Reading a minibinder's interface with ribosomal protein S7

The surface this binder covers is a mostly helical face of ribosomal protein S7 from Cephaleuros, where leucines, isoleucines and valines lie among charged and polar side chains. The sequence used may be just one domain of the protein.

Target: MLQLKEITKQNPIEILEKAVQNASPTVEVKAKRIGGAVYQVPIKVARPRAQTLALRWILMETKSKSRKSIVLNLSNGILEASKGSGLAIRKKEELHRAAEAN

Starting design: DDEADEEVIRRLKKFIRAIVAFAAASSPRALDRLNPLFDRFVDRMLRIWDRGAGRDDYEEIREAIEEFMEELEAILRDEAAE

Predicted structure:
Amino acid sequence: MLQLKEITKQNPIEILEKAVQNASPTVEVKAKRIGGAVYQVPIKVARPRAQTLALRWILMETKSKSRKSIVLNLSNGILEASKGSGLAIRKKEELHRAAEAN
Amino acid sequence: DDEADEEVIRRLKKFIRAIVAFAAASSPRALDRLNPLFDRFVDRMLRIWDRGAGRDDYEEIREAIEEFMEELEAILRDEAAE
């Protein structure tokens, strides 16, 4: 309830956009064949795919907690992501770490 | 392709904003109806994305949003009648 009220006090458009921006990856790995060997190569992520991944992770987070409060879980997840924390941010960071290691 | 993908994403973001706004203004009774509805929506979205071999099925995503919006409007009408 407090998280819902906090979002409505702030511009909900700005909060969601910031959450998506923060959770949007800029790079991922793609398997690529070079000289008969397969490598995990960092590639740039197009904006539509980056936003899809961010939204996917935000929605995934809602399922990791009680289903009786899934809309509240959504609101909390959006607020956390807008502040640079939460599951969606950790997913993005994992993807970036994988790209960086290659 | 990118225009269609961006349109679906724009619609989904607008839809999510509407859900959060509606929930924040809703009675506990309306929230009890909204939670299972949104749970089914999320399940459907995740299945669409899991099923795609790197392709979004934006027609199915549009259908999921439209179906949910129809049910949400029913909740809204009931709230207005009270």

The binder is a helical miniprotein of 82 residues, with its first two helices lying along the target. All structures and binding changes here are computed predictions, unconfirmed by measurement. Each variant carries one or more swaps in the binder and is compared with the current lead, which is at first the starting design.

Would M45E be expected to give a better binder than the starting design?

Result: No, a far worse one is predicted. Binder M45, in helix 2, only grazes target L59, yet the glutamate variant cannot be placed reliably on the target. A charge in a largely nonpolar setting may disturb the binder's own packing.

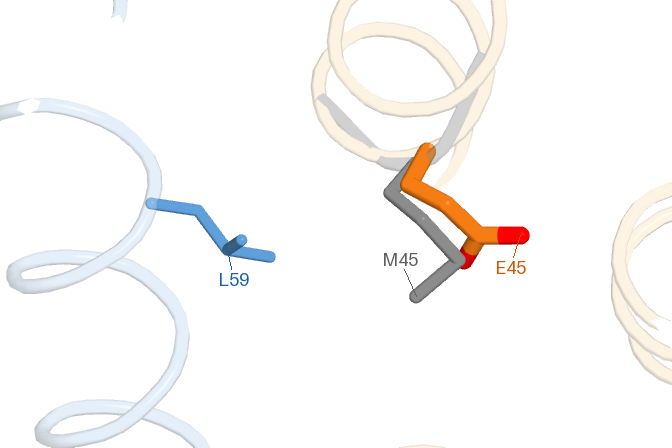
M45E near target L59, with the old side chain in gray, the new one in orange and target residues in blue. Each close-up shows one of several predicted models, with close polar atoms joined by dashes; a bond that most other predictions lack is treated as absent in the text.

What is the predicted effect of F38L on complex formation?

Result: Complex formation is predicted to be favoured. In helix 2, leucine rests on target I70, V71 and L74, just as phenylalanine does. The partners are unchanged, so the smaller, branched side chain may simply fit this aliphatic patch better than a flat ring. This variant becomes the current lead.

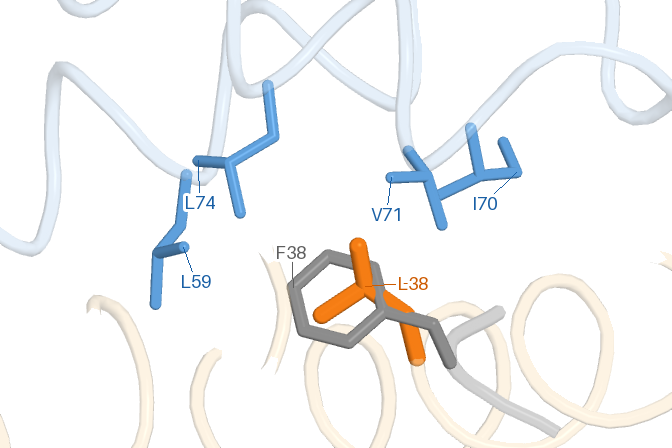
F38L with target L59, I70, V71 and L74.

Does W49M together with Y58L weaken predicted binding?

Result: Yes, it does. Binder W49, in helix 2, spreads across target T52, R56 and L59, whereas methionine keeps only R56. Binder Y58, in helix 3, hydrogen-bonds to target T52 and the backbone of P48 and R49, which a leucine side chain cannot do. Either loss could be responsible, and the lead stands.

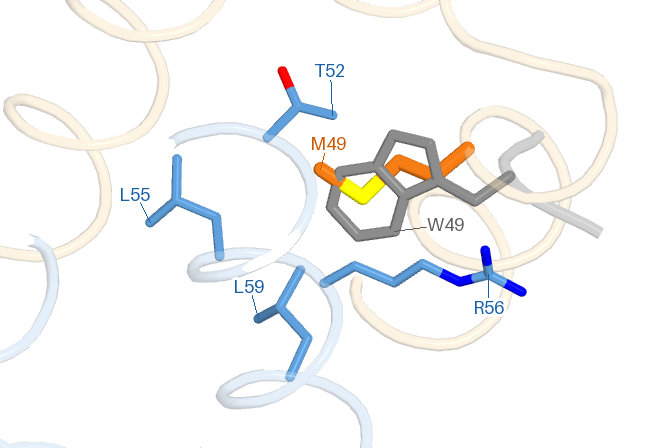
W49M with target T52, L55, R56 and L59.

Is predicted binding lower or higher after D2L and A21S?

Result: Neither; it is essentially the same. In helix 1, leucine at position 2 settles against target P48, which the aspartate only brushes. Position 21 trades a faint touch on target T8 for one on P12. Both sites appear peripheral, and neither swap is kept.

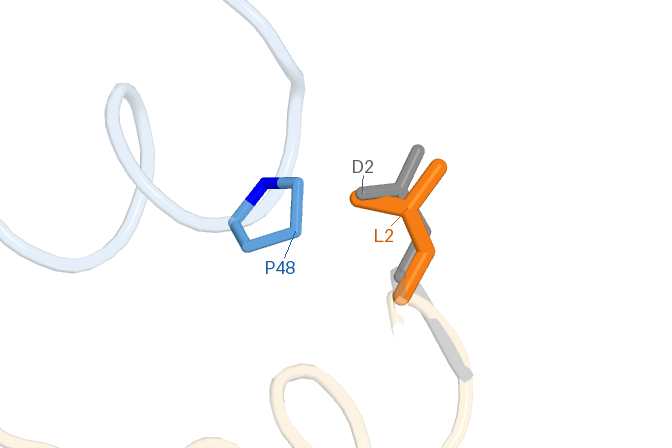
D2L beside target P48.

Hypothetically, would E6L with L46P make the binder worse or better?

Result: Far worse, by prediction. In the lead, binder E6 in helix 1 lies against target R47 and P48 and forms a salt bridge with R47, while binder L46 in helix 2 meets target M60. The variant has no dependable binding position. Proline lacks the backbone NH that a helix needs, making it the likelier culprit, though the swaps are not separated.

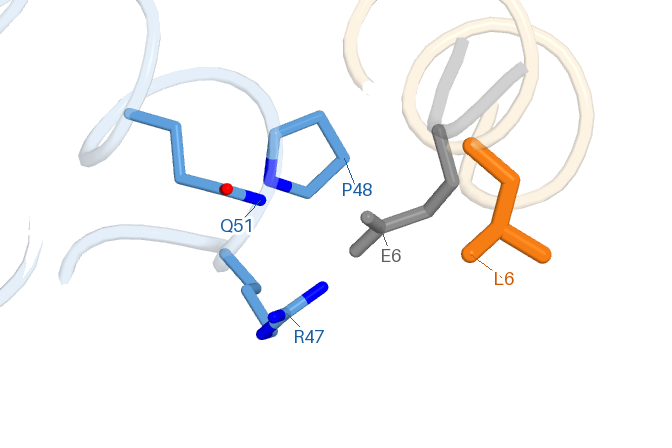
E6L with target R47, P48 and Q51, the variant overlaid on the earlier design's pose.

Would D39G be expected to improve on the current lead?

Result: No, a worse binder is predicted. Binder D39, in helix 2, forms salt bridges with target K63 and R67 and leans on I70. Glycine leaves only a trace of the I70 contact. Losing an acid opposite basic residues probably hurts, and glycine may also loosen the helix.

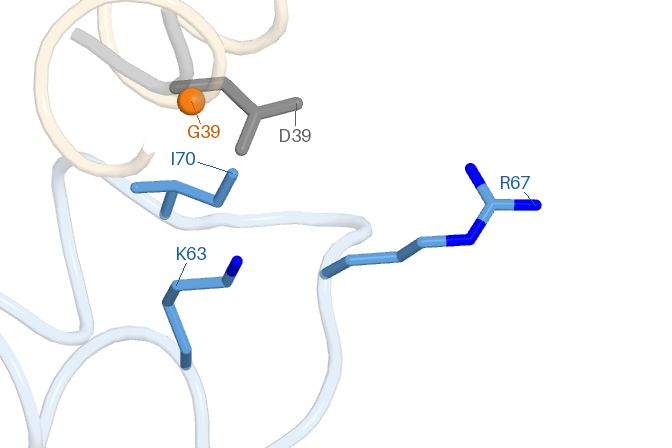
D39G with target K63, R67 and I70.

How should D5E and A24R together affect complex formation?

Result: It is predicted to be favoured. The longer glutamate at position 5 stays on target P48 and gains a hydrogen bond to T52. Farther along helix 1, arginine gives up alanine's contact with target L4, keeps T8 and hydrogen-bonds to that residue's backbone. Binder N35 also gains a hydrogen bond to target S69 and packing on I70. Extra reach may help at both sites, but the credit cannot be divided. Both swaps join F38L in the new lead.

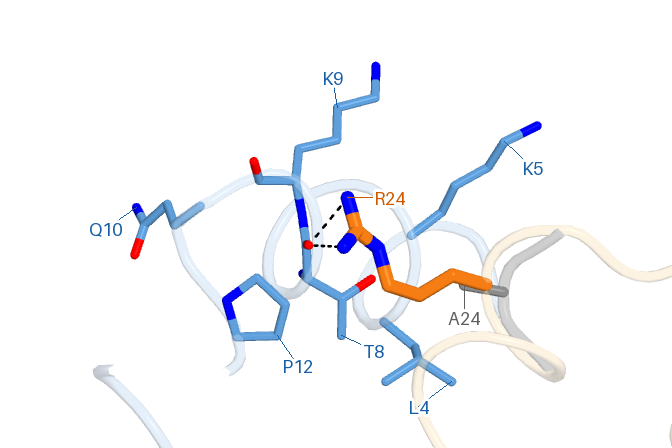
A24R with target L4, K5, T8, K9, Q10 and P12.

Does A53Y weaken predicted binding?

Result: No, binding looks unaffected. Position 53 lies in a binder loop, where neither alanine nor tyrosine holds a lasting contact with the target. The ring seems to find nothing to grip, and the lead is unchanged.

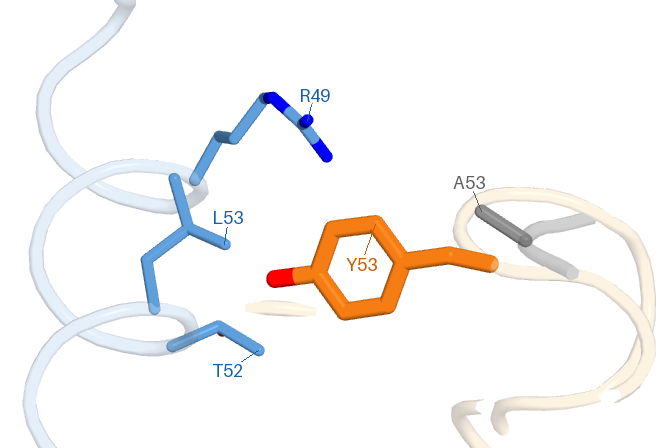
A53Y with target R49, T52 and L53.

After K13M and A23G, is predicted binding lower or higher?

Result: Neither; it is about level. Binder K13, in helix 1, lies along target L16 and E17, with a salt bridge to E17 and a hydrogen bond to Q51. Methionine loses those polar links but keeps the packing and adds target L55, which may compensate. Position 23 skims target V71 as either alanine or glycine. Neither swap is kept.

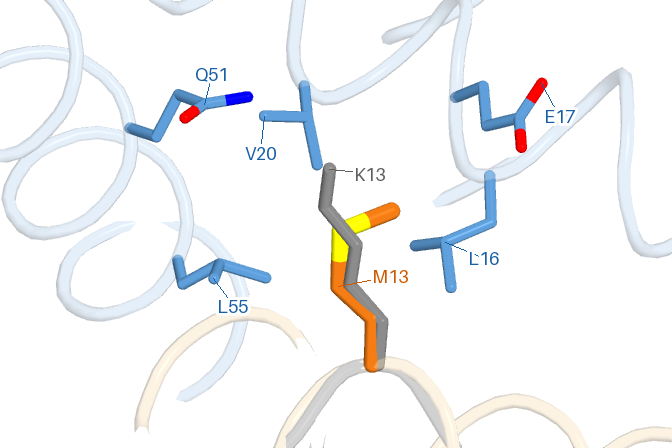
K13M with target L16, E17, V20, Q51 and L55.

Would L31M make the binder worse or better in the model?

Result: Neither. Both side chains rest on target V71 from helix 2, suggesting that either nonpolar residue can do this job. The lead keeps leucine.

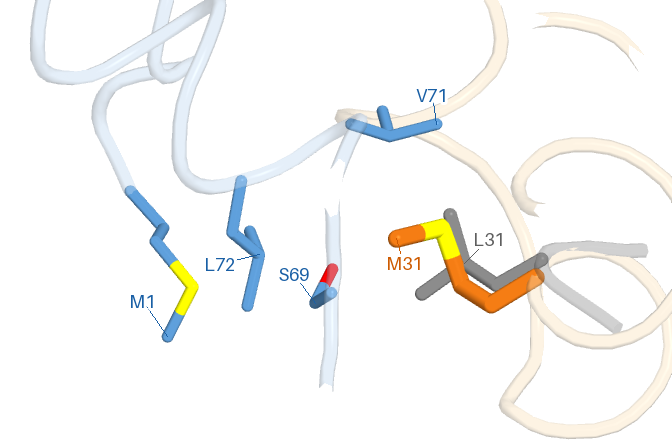
L31M with target M1, S69, V71 and L72.

Would K13A with I19M be expected to give a better binder?

Result: No, a far worse one is predicted. Alanine loses lysine's links to target E17 and Q51 and hardly reaches target I13 and L16. Methionine at position 19, also in helix 1, keeps target V71 and adds L74. A plausible reading is that position 13 needs enough side chain to cover its patch, as methionine can, although I19M may contribute to the drop.

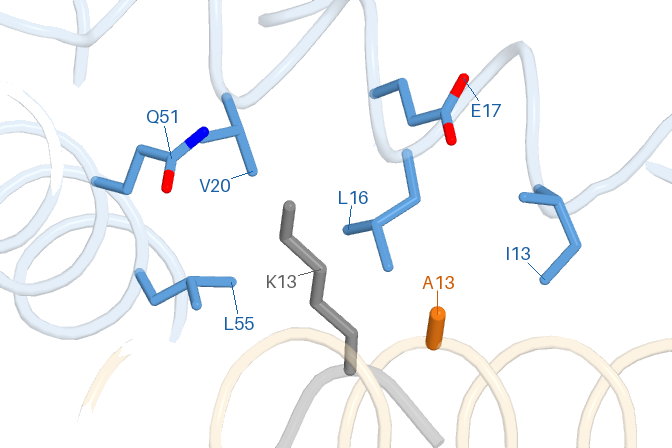
K13A with target I13, L16, E17, V20, Q51 and L55.

What does K13R alone do to predicted complex formation?

Result: Complex formation is predicted to be disfavoured. Arginine preserves the salt bridge to target E17 and the hydrogen bond to Q51, while its packing shifts from L16 and E17 to L55. Keeping the charge is not enough; the bulkier tip may fit less well, though the contacts do not establish that.

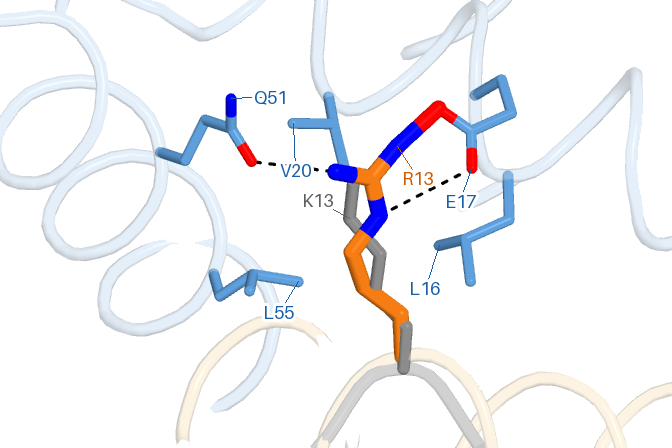
K13R with target L16, E17, V20, Q51 and L55.

Does E5L weaken predicted binding?

Result: Yes, it does. Leucine still meets target P48 but cannot make glutamate's hydrogen bond to T52. Binder N35 also loses its hydrogen bond to target S69 and its packing on I70. Nonpolar contact alone appears insufficient at position 5, so glutamate stays.

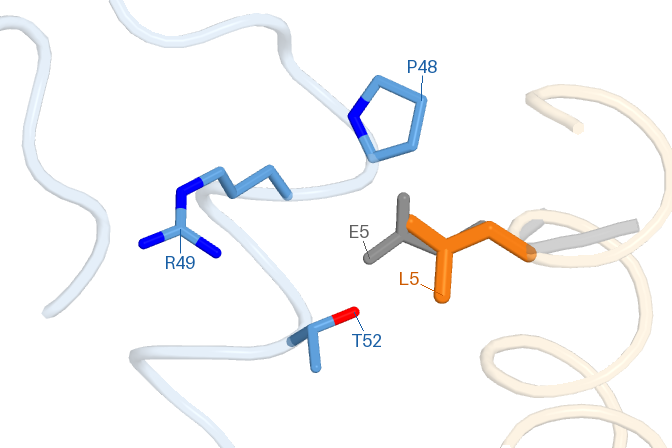
E5L with target P48, R49 and T52.

Is predicted binding lower or higher after E5R?

Result: Much lower. Arginine likewise keeps target P48 and loses the T52 hydrogen bond, with the same losses at binder N35. It also brings a positive charge near target R49, and repulsion could explain why it fares worse than leucine.

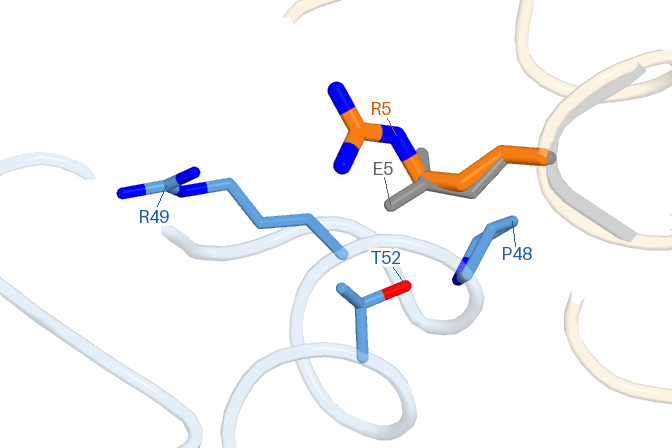
E5R with target P48, R49 and T52.

Hypothetically, would D2N make the binder worse or better?

Result: Neither, according to the prediction. In the current lead binder D2 rests on target P48, and asparagine makes only glancing contact. Together with the earlier leucine variant, this suggests that the tip of helix 1 does not need its charge. The swap is not kept.

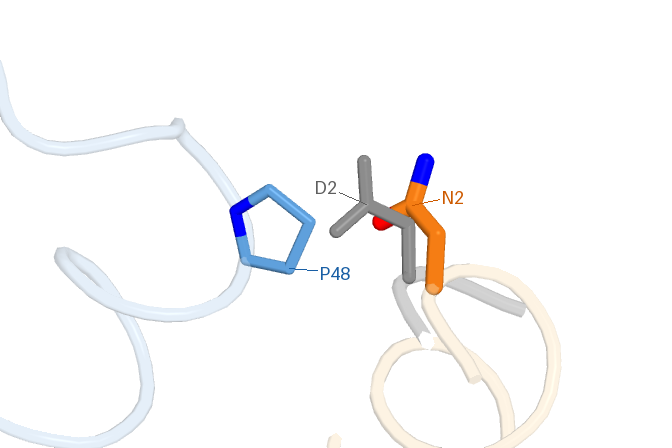
D2N beside target P48.

Would E6R with F41P be expected to improve on the lead?

Result: No, a far worse binder is predicted. Arginine at position 6 stays on target P48, while position 41 loses its light touch on target L59. Those small changes hardly explain the drop. Proline may distort helix 2, and reversing a charge near target R47 may add to the damage.

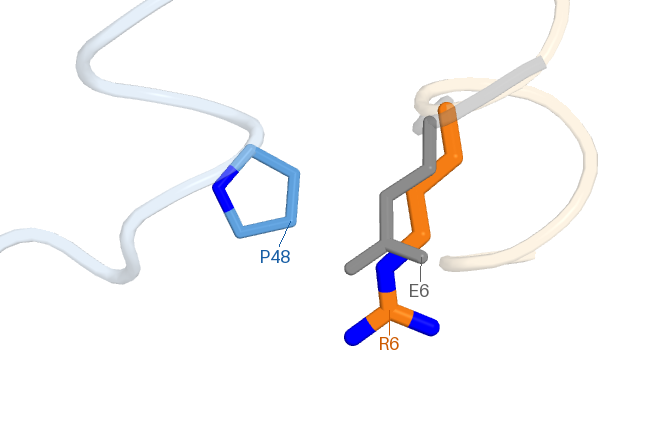
E6R beside target P48.

How should E6Q and V42I together affect complex formation?

Result: They are predicted to leave it unaffected. Glutamine sits on target P48 as glutamate does. In helix 2, isoleucine keeps valine's contacts with target L59 and K63 and extends to T62. These conservative swaps seem tolerated as a pair, but added contact brings no clear gain, and the lead stands.

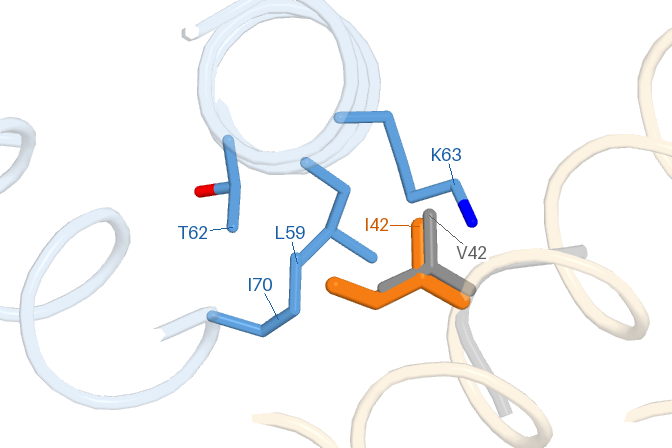
V42I with target L59, T62, K63 and I70.

Does I9A with R55D weaken predicted binding?

Result: No, binding looks unaffected. Binder I9, in helix 1, presses on target P48 and Q51, whereas alanine only skims Q51, T52 and L55. Binder position 55, in helix 3, has no persistent target contact either way. Binder E5 gains packing on target T52 and binder K13 on target L55, so neighbours may make up for the lost bulk. Neither swap is kept.

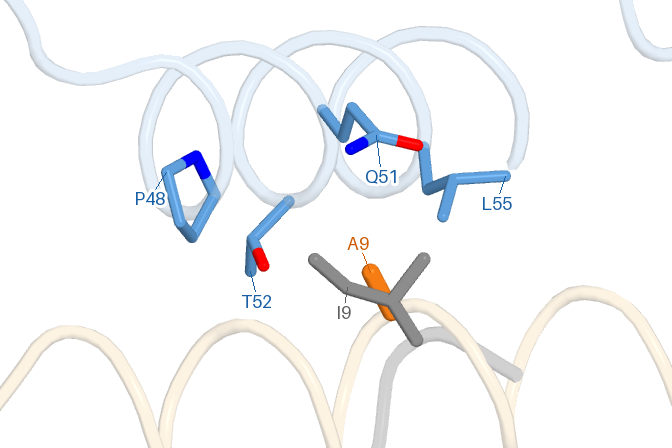
I9A with target P48, Q51, T52 and L55.

Is predicted binding lower or higher with K13R and L31M combined?

Result: Lower. Arginine here retains lysine's packing on target L16 and E17 and its polar links to E17 and Q51, and methionine remains on target V71. The earlier single swaps point to K13R as the cause. Its own contacts do not explain why, and they show that lost packing on L16 cannot be the general reason arginine fares poorly.

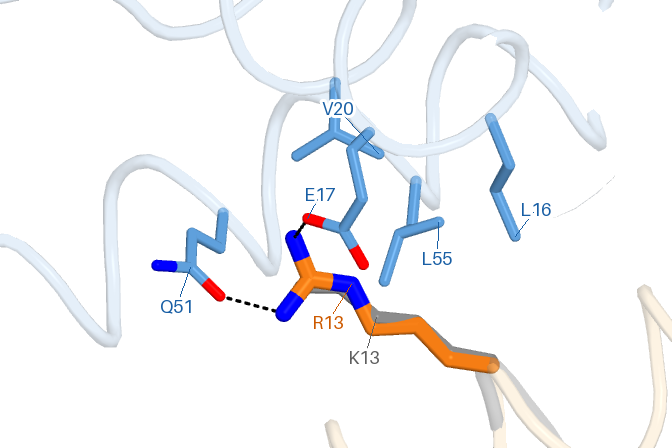
K13R with target L16, E17, V20, Q51 and L55.

The best design overall carries D5E, A24R and F38L. It is predicted to bind far better than the starting design, and its interface is modelled with confidence.

Final design: DDEAEEEVIRRLKKFIRAIVAFARASSPRALDRLNPLLDRFVDRMLRIWDRGAGRDDYEEIREAIEEFMEELEAILRDEAAE

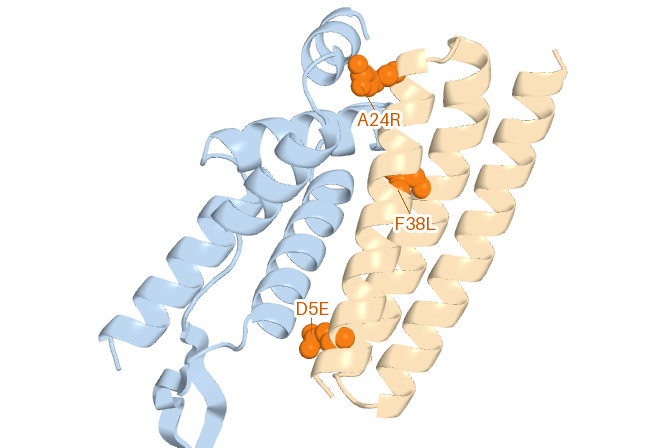
The final complex, with the target in pale blue, the binder in pale orange and side chains that differ from the start as orange spheres.

The predictions favour a binder that covers this target's nonpolar patches and complements the charges around them. In helix 2, leucine is preferred to phenylalanine at position 38, against target I70, V71 and L74, with binder N35 hydrogen-bonding nearby and leucine or methionine at position 31. Binder D39 should stay acidic opposite target K63, and the untested D43 and D50 make similar pairings with target K63 and R56. Binder V42, L46 and W49 cover the stretch around target L59 and M60. The aromatics W49 and Y58 are best retained, though they were only tested together.

In helix 1, the predictions favour glutamate at position 5, reaching target T52, and arginine at 24, reaching the target T8 backbone, a gain seen as a pair. Position 13 appears to suit a long, slender side chain beside target L16 and E17: lysine, or perhaps methionine. Positions 2 and 53 look permissive. The swaps to avoid on these predictions are arginine and probably alanine at 13, leucine or arginine at 5, glycine at 39, glutamate at 45 and, by inference from the paired swaps, proline within helix 2.